Fitting a nanobody to a PilZ domain

A protein surface that mixes aromatic rings, opposite charges and backbone polar groups sets a binder several tasks at once. The binder must cover the nonpolar parts, and it must compensate any polar group that it takes away from water. The site considered here, on a PilZ domain-containing protein from Desulfobotulus, has this mixed character, and the binder is a nanobody. All structures and binding effects described are computed, and none comes from experiment.

Target sequence: MIRENRKWPRVYFSAKDEVAGEIRIKEELIFSARVLNISEGGLALSLETEPETSFKRGDRFQLKALKGKEMLVLTAPAVMEVRWVTVYEGFKKTGLGCAFLYMIPPDRNRIRRFMEKC

Starting nanobody sequence: EVQLVESGGGLVQAGGSLRLSCAASGRTDSIYEVGWFRQAPGKERTFVARIRWLSGIAYYADSVKGRFTISRDNAKNTVYLQMNSLKPEDTAIYYCAALADSRAPPLKIYWGQGTQVTVSS

Predicted structure:
């Protein structure tokens, strides 16, 4: 989580870790984004963006899966909300800080175990 | 935490070639991508080329495709821009930039100081 609240330990990934999240925006758009860090309360993403694509605080997505050394498919997609946006113009990338608004407790435990294996 | 130093700029006649270098130091293991950007007098800085640090996959602006090649030597922590078939329109200050992990999101862009390229007709 971008916003440090001290409730949730955070795992930071390096460029070589290649951790990705499978994200759904509405029913029609599914994409993969690099996960920069993760906690039980949220994650930060980096994704390739086309010039006409934009994101803003308050946008909501669903996290369906995490892919690292192993794949974690959530039992129910977690609802995330964008808390900050950074555009890396020239690099055609956007950084998003997201909070989990909804995640069933079993999946939160699976996230914790995923974090421990990383 | 990443420092970038460009070199290789200079004066060259149209049709000529130059090779720019961008030497990275500091926390180079945190680098995701390196790019070259340029700024002509009185204009905005624009994208030229970028390369993914680990995979080596490169991307180019349309205006330089086929003429410029970006490459990397990770053993030397250096990125190169080979510029061929230079045109007067390529005259600009060329900047190297690295997109890197700063241990706290968002990622950070580290900029070099720039190197002048002047192409005369």
């Amino acid at each position: 989580m971008i916003r440090e609240n001290r409730k949730w330990p955070r795992v930071y990934f390096s460029a070589k870790d290649e951790v990705a999240g499978e994200i759904r925006i509405k029913e029609e758009l599914i994409f993969s984004a690099r996960v920069l860090n993760i906690s039980e309360g949220g994650l930060a993403l980096s994704l390739e963006t086309e010039p006409e694509t934009s994101f803003k605080r308050g946008d909501r997505f669903q996290l369906k899966a995490l892919k690292g050394k192993e794949m974690l498919v959530l039992t129910a997609p977690a609802v995330m909300e964008v808390r900050w946006v950074t555009v890396y113009e020239g690099f055609k990338k956007t950084g998003l800080g997201c909070a989990f608004l909804y995640m069933i407790p079993p999946d939160r435990n699976r996230i914790r175990r995923f974090m421990e294996k990383c | 935490e990443v420092q970038l130093v460009e070199s290789g700029g200079g004066l060259v006649q149209a049709g000529g070639s130059l090779r720019l270098s961008c030497a990275a130091s500091g926390r180079t293991d945190s680098i995701y991508e390196v790019g070259w950007f340029r700024q002509a007098p009185g204009k905005e800085r624009t994208f030229v080329a970028r390369i993914r640090w680990l995979s080596g996959i490169a991307y180019y602006a349309d205006s330089v495709k086929g003429r410029f090649t970006i490459s990397r030597d990770n053993a030397k922590n250096t990125v190169y821009l080979q510029m061929n078939s230079l045109k007067p329109e390529d005259t600009a200050i060329y900047y190297c930039a690295a997109l890197a992990d700063s241990r706290a999101p968002p990622l950070k862009i580290y900029w070099g100081q720039g190197t002048q390229v002047t192409v005369s007709s």

Residues are numbered sequentially along each chain, without an antibody numbering scheme. In the starting model, the nanobody's E33, F37, R50, A97, L99 and I109 gather around target F91, on a helix. Its L107 lies against the strand residues L36 and Y88, while its Y32 and L54 meet helical A15. Nanobody R50 and R52 form salt bridges with target E48, and E33 forms one with target K93. Each mutant changes the nanobody and is compared with the baseline, the best design so far.

The first mutant combines L54M in CDR2 with L107W in CDR3, and it ranks worse. Methionine covers target A15 and K16, as leucine does. Tryptophan stays against target L36 and Y88 and also reaches S46 and K93, but the backbone hydrogen bond from position 107 to Y88 disappears. The large ring may displace the loop, although either change could be responsible.

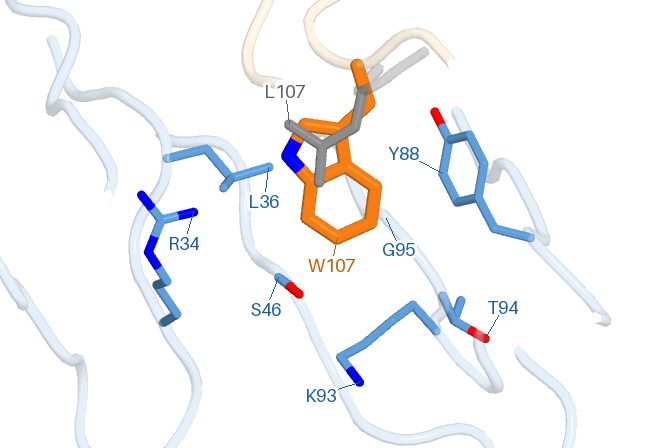
L107W beside target L36, S46, Y88 and K93, with the old side chain in gray, the new one in orange and target residues in blue. Dashes in these pictures mark polar contacts in a single prediction; the description keeps to bonds found in a majority of the models.

With D101Q in CDR3, predicted affinity is higher. Aspartate only grazes target F13, whereas glutamine rests against F13 and L36 and hydrogen-bonds to the L36 backbone. Glutamine is longer and uncharged, and its amide can both donate and accept hydrogen bonds, which probably suits the backbone of a strand. This mutant becomes the baseline.

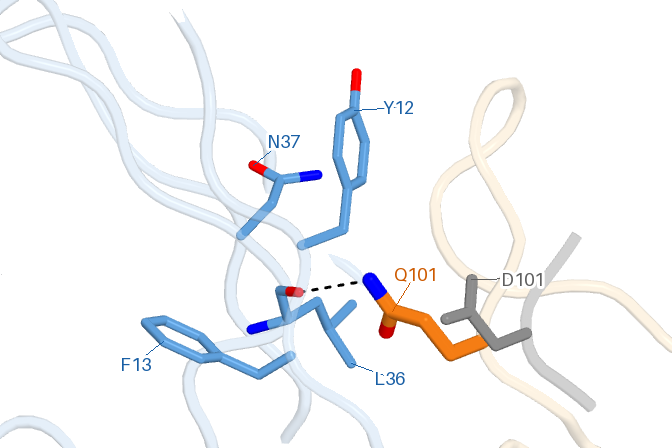
D101Q with target Y12, F13, L36 and N37.

Making L54I in CDR2 together with P106G in CDR3 is predicted to improve binding. Isoleucine keeps the contacts with target A15 and K16. Glycine gives up proline's packing against target L36, A44 and W84, and only brushes W84 and Y88. Elsewhere, nanobody Y32 gains contact with target S14 and a hydrogen bond to the F13 backbone, and nanobody R103 trades packing on target Y12 for a hydrogen bond through its own backbone. A more flexible loop may let the binder settle, but the two changes are not tested separately.

Both are carried forward. In this baseline, nanobody Q101 lies against target Y12 and bonds to the backbones of F13 and L36. The nanobody's P105 backbone bonds to target N37, and its R50 to the backbone of target F91.

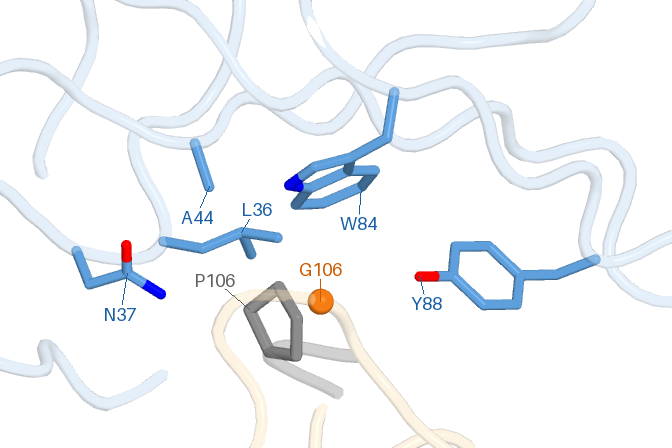
P106G with target L36, N37, A44, W84 and Y88.

The CDR3 mutant L99V is expected to be a weaker binder. Leucine spans target Y88, F91 and K93, but valine, one carbon shorter, reaches only F91. Nanobody I109 also loses its contact with F91. The likely cost is looser packing around the target's aromatic rings.

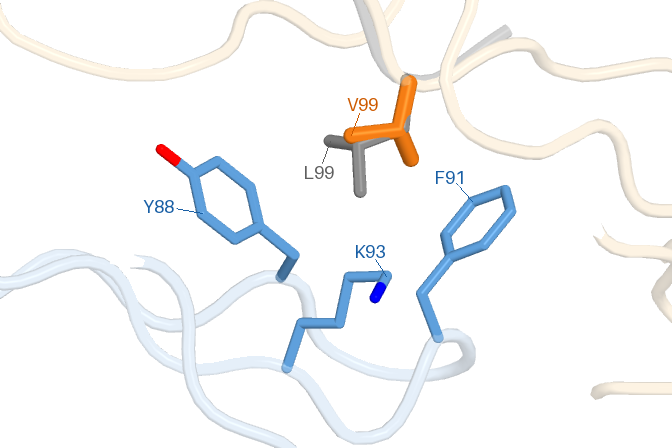
L99V with target Y88, F91 and K93.

Pairing R103Y with P105H, both in CDR3, leaves the ranking about the same. The backbone hydrogen bonds from these positions to target Y12 and N37 give way to packing, tyrosine against Y12 and histidine against W84. The gains may offset the losses, and the baseline is retained.

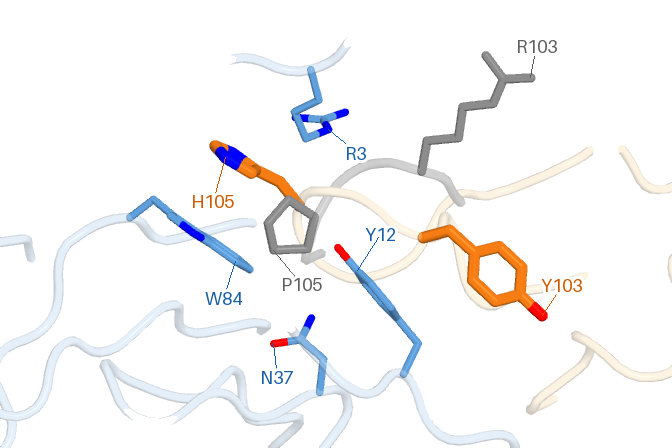
R103Y and P105H with target Y12, N37 and W84.

For R52K in CDR2 with Q101P in CDR3, predicted affinity is lower. Lysine preserves the salt bridge to target E48 and, like arginine, sits near the positive K93. Proline makes no stable contact, so glutamine's packing and both its hydrogen bonds are lost, as is the bond from nanobody R103 to target Y12. Proline is the likelier cause, since it has no polar side chain to offer the target backbone.

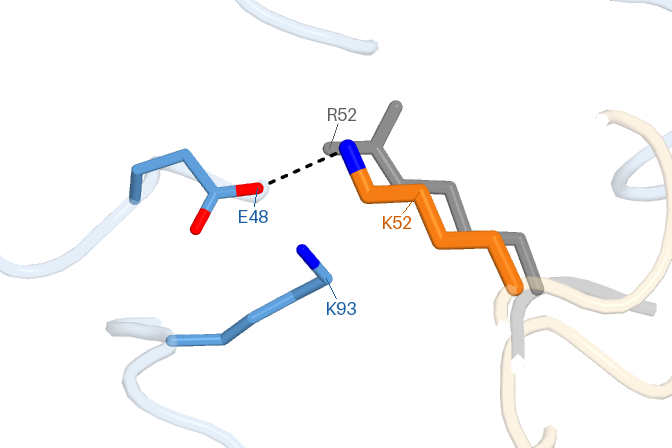
R52K with target E48 and K93.

The combination of G35E in CDR1 and Q101R in CDR3 ranks far worse. The mutant cannot be placed reliably on the target, so its contacts are unknown. In the baseline, G35 lies at the fringe of target F91, where a charged side chain might be hard to accommodate, and arginine might not fit the site that glutamine occupies. Both explanations are conjecture.

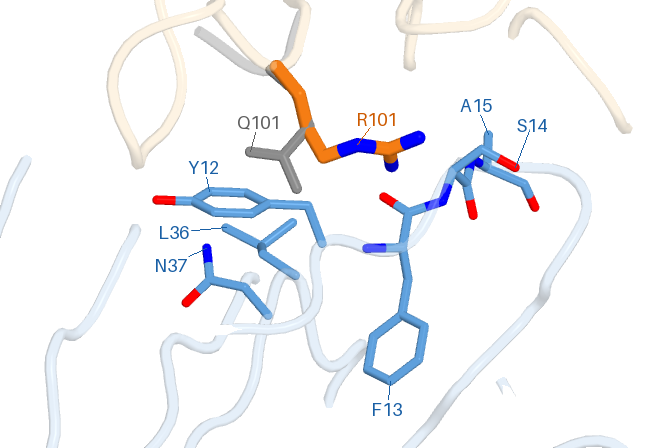
Q101R, laid onto the baseline's pose, with target Y12, F13, L36 and N37.

Introducing R52G in CDR2 and A104I in CDR3 has little effect on predicted affinity. Glycine removes the salt bridge to target E48, but also the like-charge approach to K93. Isoleucine makes only glancing contact with target Y12 and N37, where alanine skims Y12. The salt bridge may be worth little overall, unless the second change masks its loss. Neither change is kept.

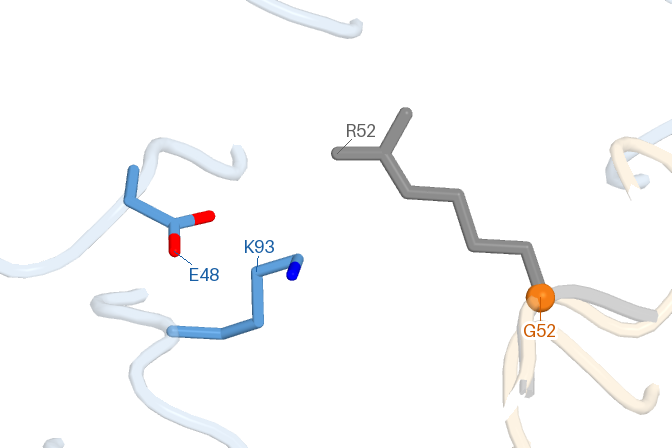
R52G with target E48 and K93.

The CDR1 mutant D29S ranks about level with the baseline. Aspartate and serine both make only marginal contact with target S14, in a loop, so the charge at this peripheral position seems to matter little. The baseline keeps its aspartate.

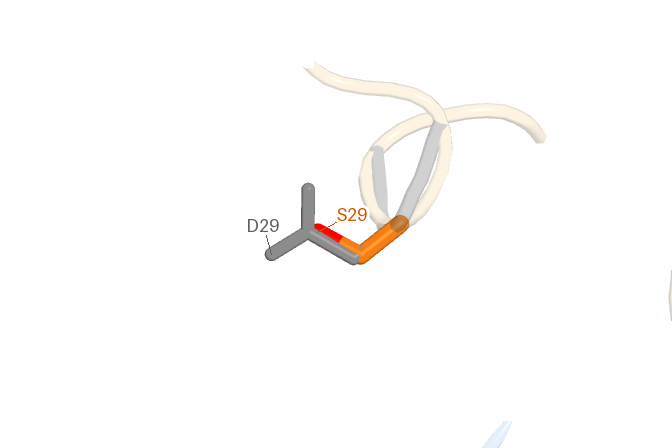
D29S, with no target residue near enough to be drawn.

In CDR3, G106Y is predicted to impair binding. Tyrosine packs against target N37 and A44, in place of glycine's faint contacts with W84 and Y88. The added packing does not explain the result. Since glycine also features in the earlier gain over proline, the loop may benefit from being small or flexible here.

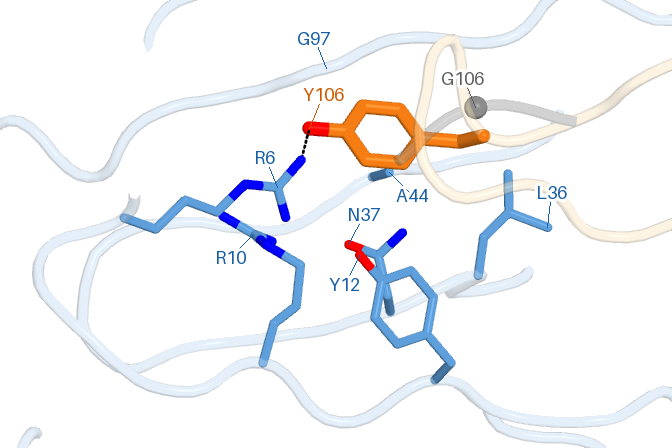
G106Y with target Y12, L36, N37 and A44.

With I31R in CDR1 and Q101L in CDR3, predicted affinity is much lower. Position 31 has only slight contact with target A15, before and after. Leucine still lies against target Y12 but cannot make glutamine's hydrogen bonds to the F13 and L36 backbones. The nanobody also loses its P105 bond to N37 and its Y32 contact with S14, though its R50 gains a bond to the backbone of target G90. The pattern suggests that position 101 needs a polar tip, but arginine may share the blame.

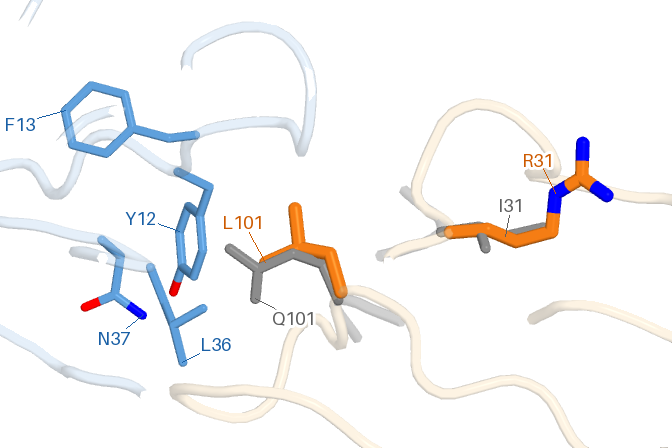
I31R and Q101L with target Y12, F13, L36 and N37.

The mutant carrying E33R in CDR1 and L99I in CDR3 ranks worse. Glutamate pairs with target K93 while lying near the negative E48. Arginine reverses this, pairing with E48 while lying near K93. It also bonds to the target F91 backbone, a bond that nanobody R50 loses as it gains one to G90. Isoleucine keeps target Y88 and F91 but, like valine, misses K93. The charge reversal thus exchanges one conflict for another, and either change could account for the loss.

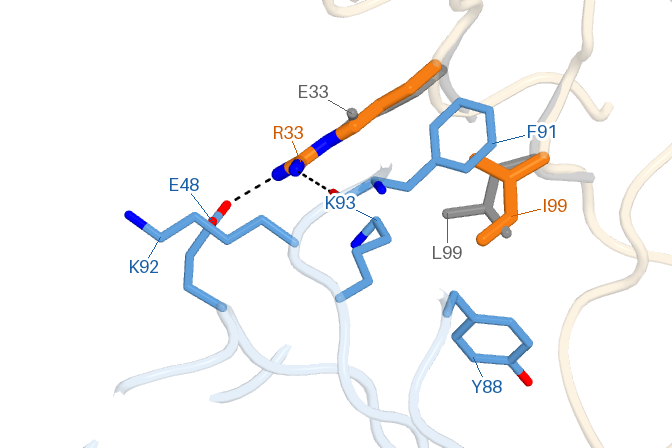
E33R and L99I with target E48, Y88, F91 and K93.

Combining R52N in CDR2 with L107Q in CDR3 gives what is expected to be a weaker binder. Asparagine loses the salt bridge to target E48 and just reaches R34. Glutamine keeps leucine's contacts and adds a hydrogen bond to target S46, but the backbone bonds from nanobody R103 and P105 to Y12 and N37 are lost. Because the mutant with glycine at 52 holds its rank, suspicion falls on placing a polar amide against the largely nonpolar L36 and Y88, though this change is not isolated.

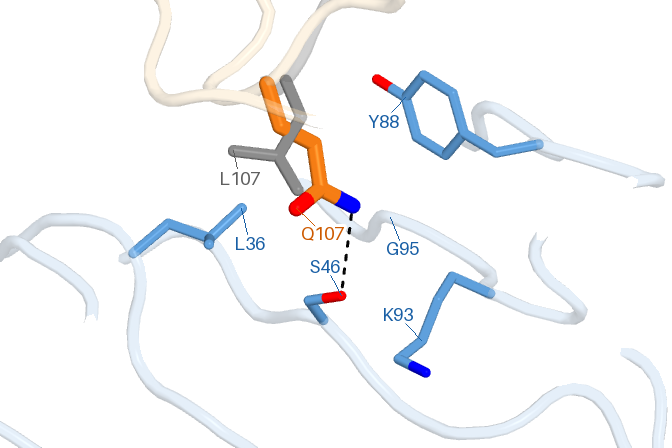
L107Q with target L36, S46, Y88 and K93.

Together, R50V in CDR2 and L107F in CDR3 are predicted to impair binding. Valine still touches target F91 and removes a positive charge near K93, but it cannot bond to the F91 backbone. Phenylalanine keeps the backbone bond to target Y88 and, like tryptophan, extends to S46 and K93. The missing arginine bond, crowding by the ring, or both may be the cause.

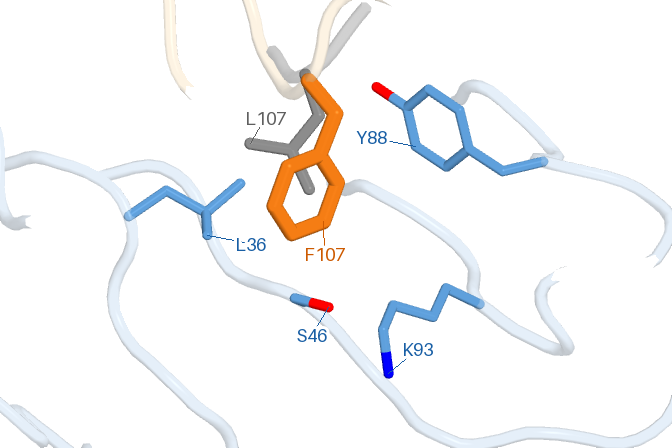
L107F with target L36, S46, Y88 and K93.

On its own, I109Y in CDR3 ranks worse. Tyrosine retains isoleucine's packing on target Y88 and F91 and adds a hydrogen bond to the E89 backbone, while nanobody L99 loses contact with target K93. The larger ring may disturb its neighbors, but the contacts give no clear explanation.

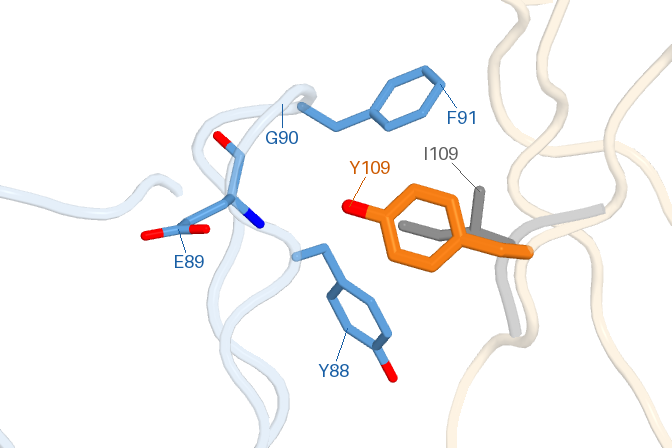
I109Y with target Y88, E89, G90 and F91.

Predicted affinity is lower for Y32Q in CDR1. Tyrosine packs against target S14, A15, R34 and L36 and hydrogen-bonds to the F13 backbone. Glutamine loses that bond and only skims A15, R34, L36 and S46. A broad, rigid ring with a polar tip appears to fill this space better than a flexible amide.

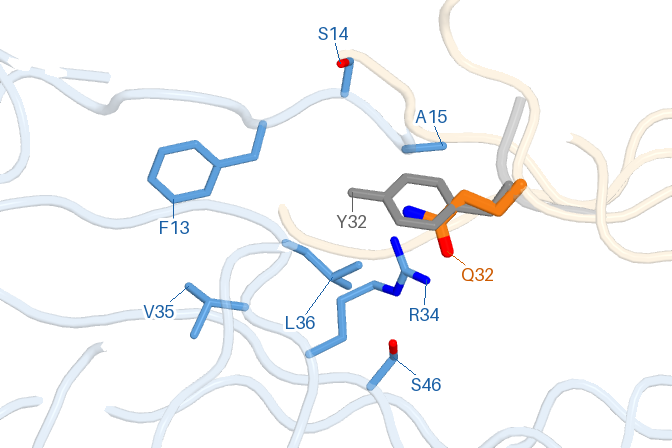
Y32Q with target F13, S14, A15, R34 and L36.

The best design overall carries L54I, D101Q and P106G. It ranks far better than the starting nanobody, and its interface is predicted with confidence.

Final nanobody sequence: EVQLVESGGGLVQAGGSLRLSCAASGRTDSIYEVGWFRQAPGKERTFVARIRWISGIAYYADSVKGRFTISRDNAKNTVYLQMNSLKPEDTAIYYCAALAQSRAPGLKIYWGQGTQVTVSS

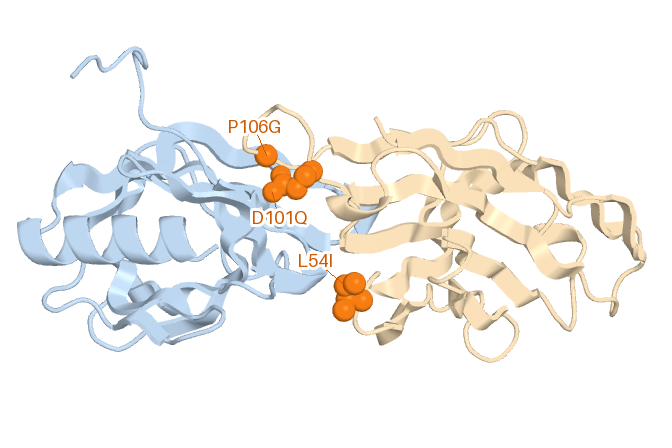
The final complex, with the target in pale blue, the nanobody in pale orange and the side chains that differ from the start as orange spheres.

The predictions favor a binder that meets the target backbone at F13 and L36 with well-placed polar groups: a neutral amide at nanobody position 101 and a tyrosine ring at 32. Around target Y88 and F91 they favor closely fitted aliphatic side chains, with leucine at 99 and isoleucine at 109, supported by F37 and A97. Leucine at 107 and arginine at 50 are also worth keeping, though that evidence comes only from paired changes. The preferred design has glycine at 106, with isoleucine at 54 against target A15 and K16.

Nanobody position 29 appears tolerant, as do 52 and 103 to 105 in certain pairs. Charge seems hard to exploit near target E48 and K93, where a side chain attracted to one tends to lie close to the other. The predictions argue against shortening 99, removing the amide at 101 or the ring at 32, and putting aromatic bulk at 106, 109 or, less certainly, 107, even where it adds contacts.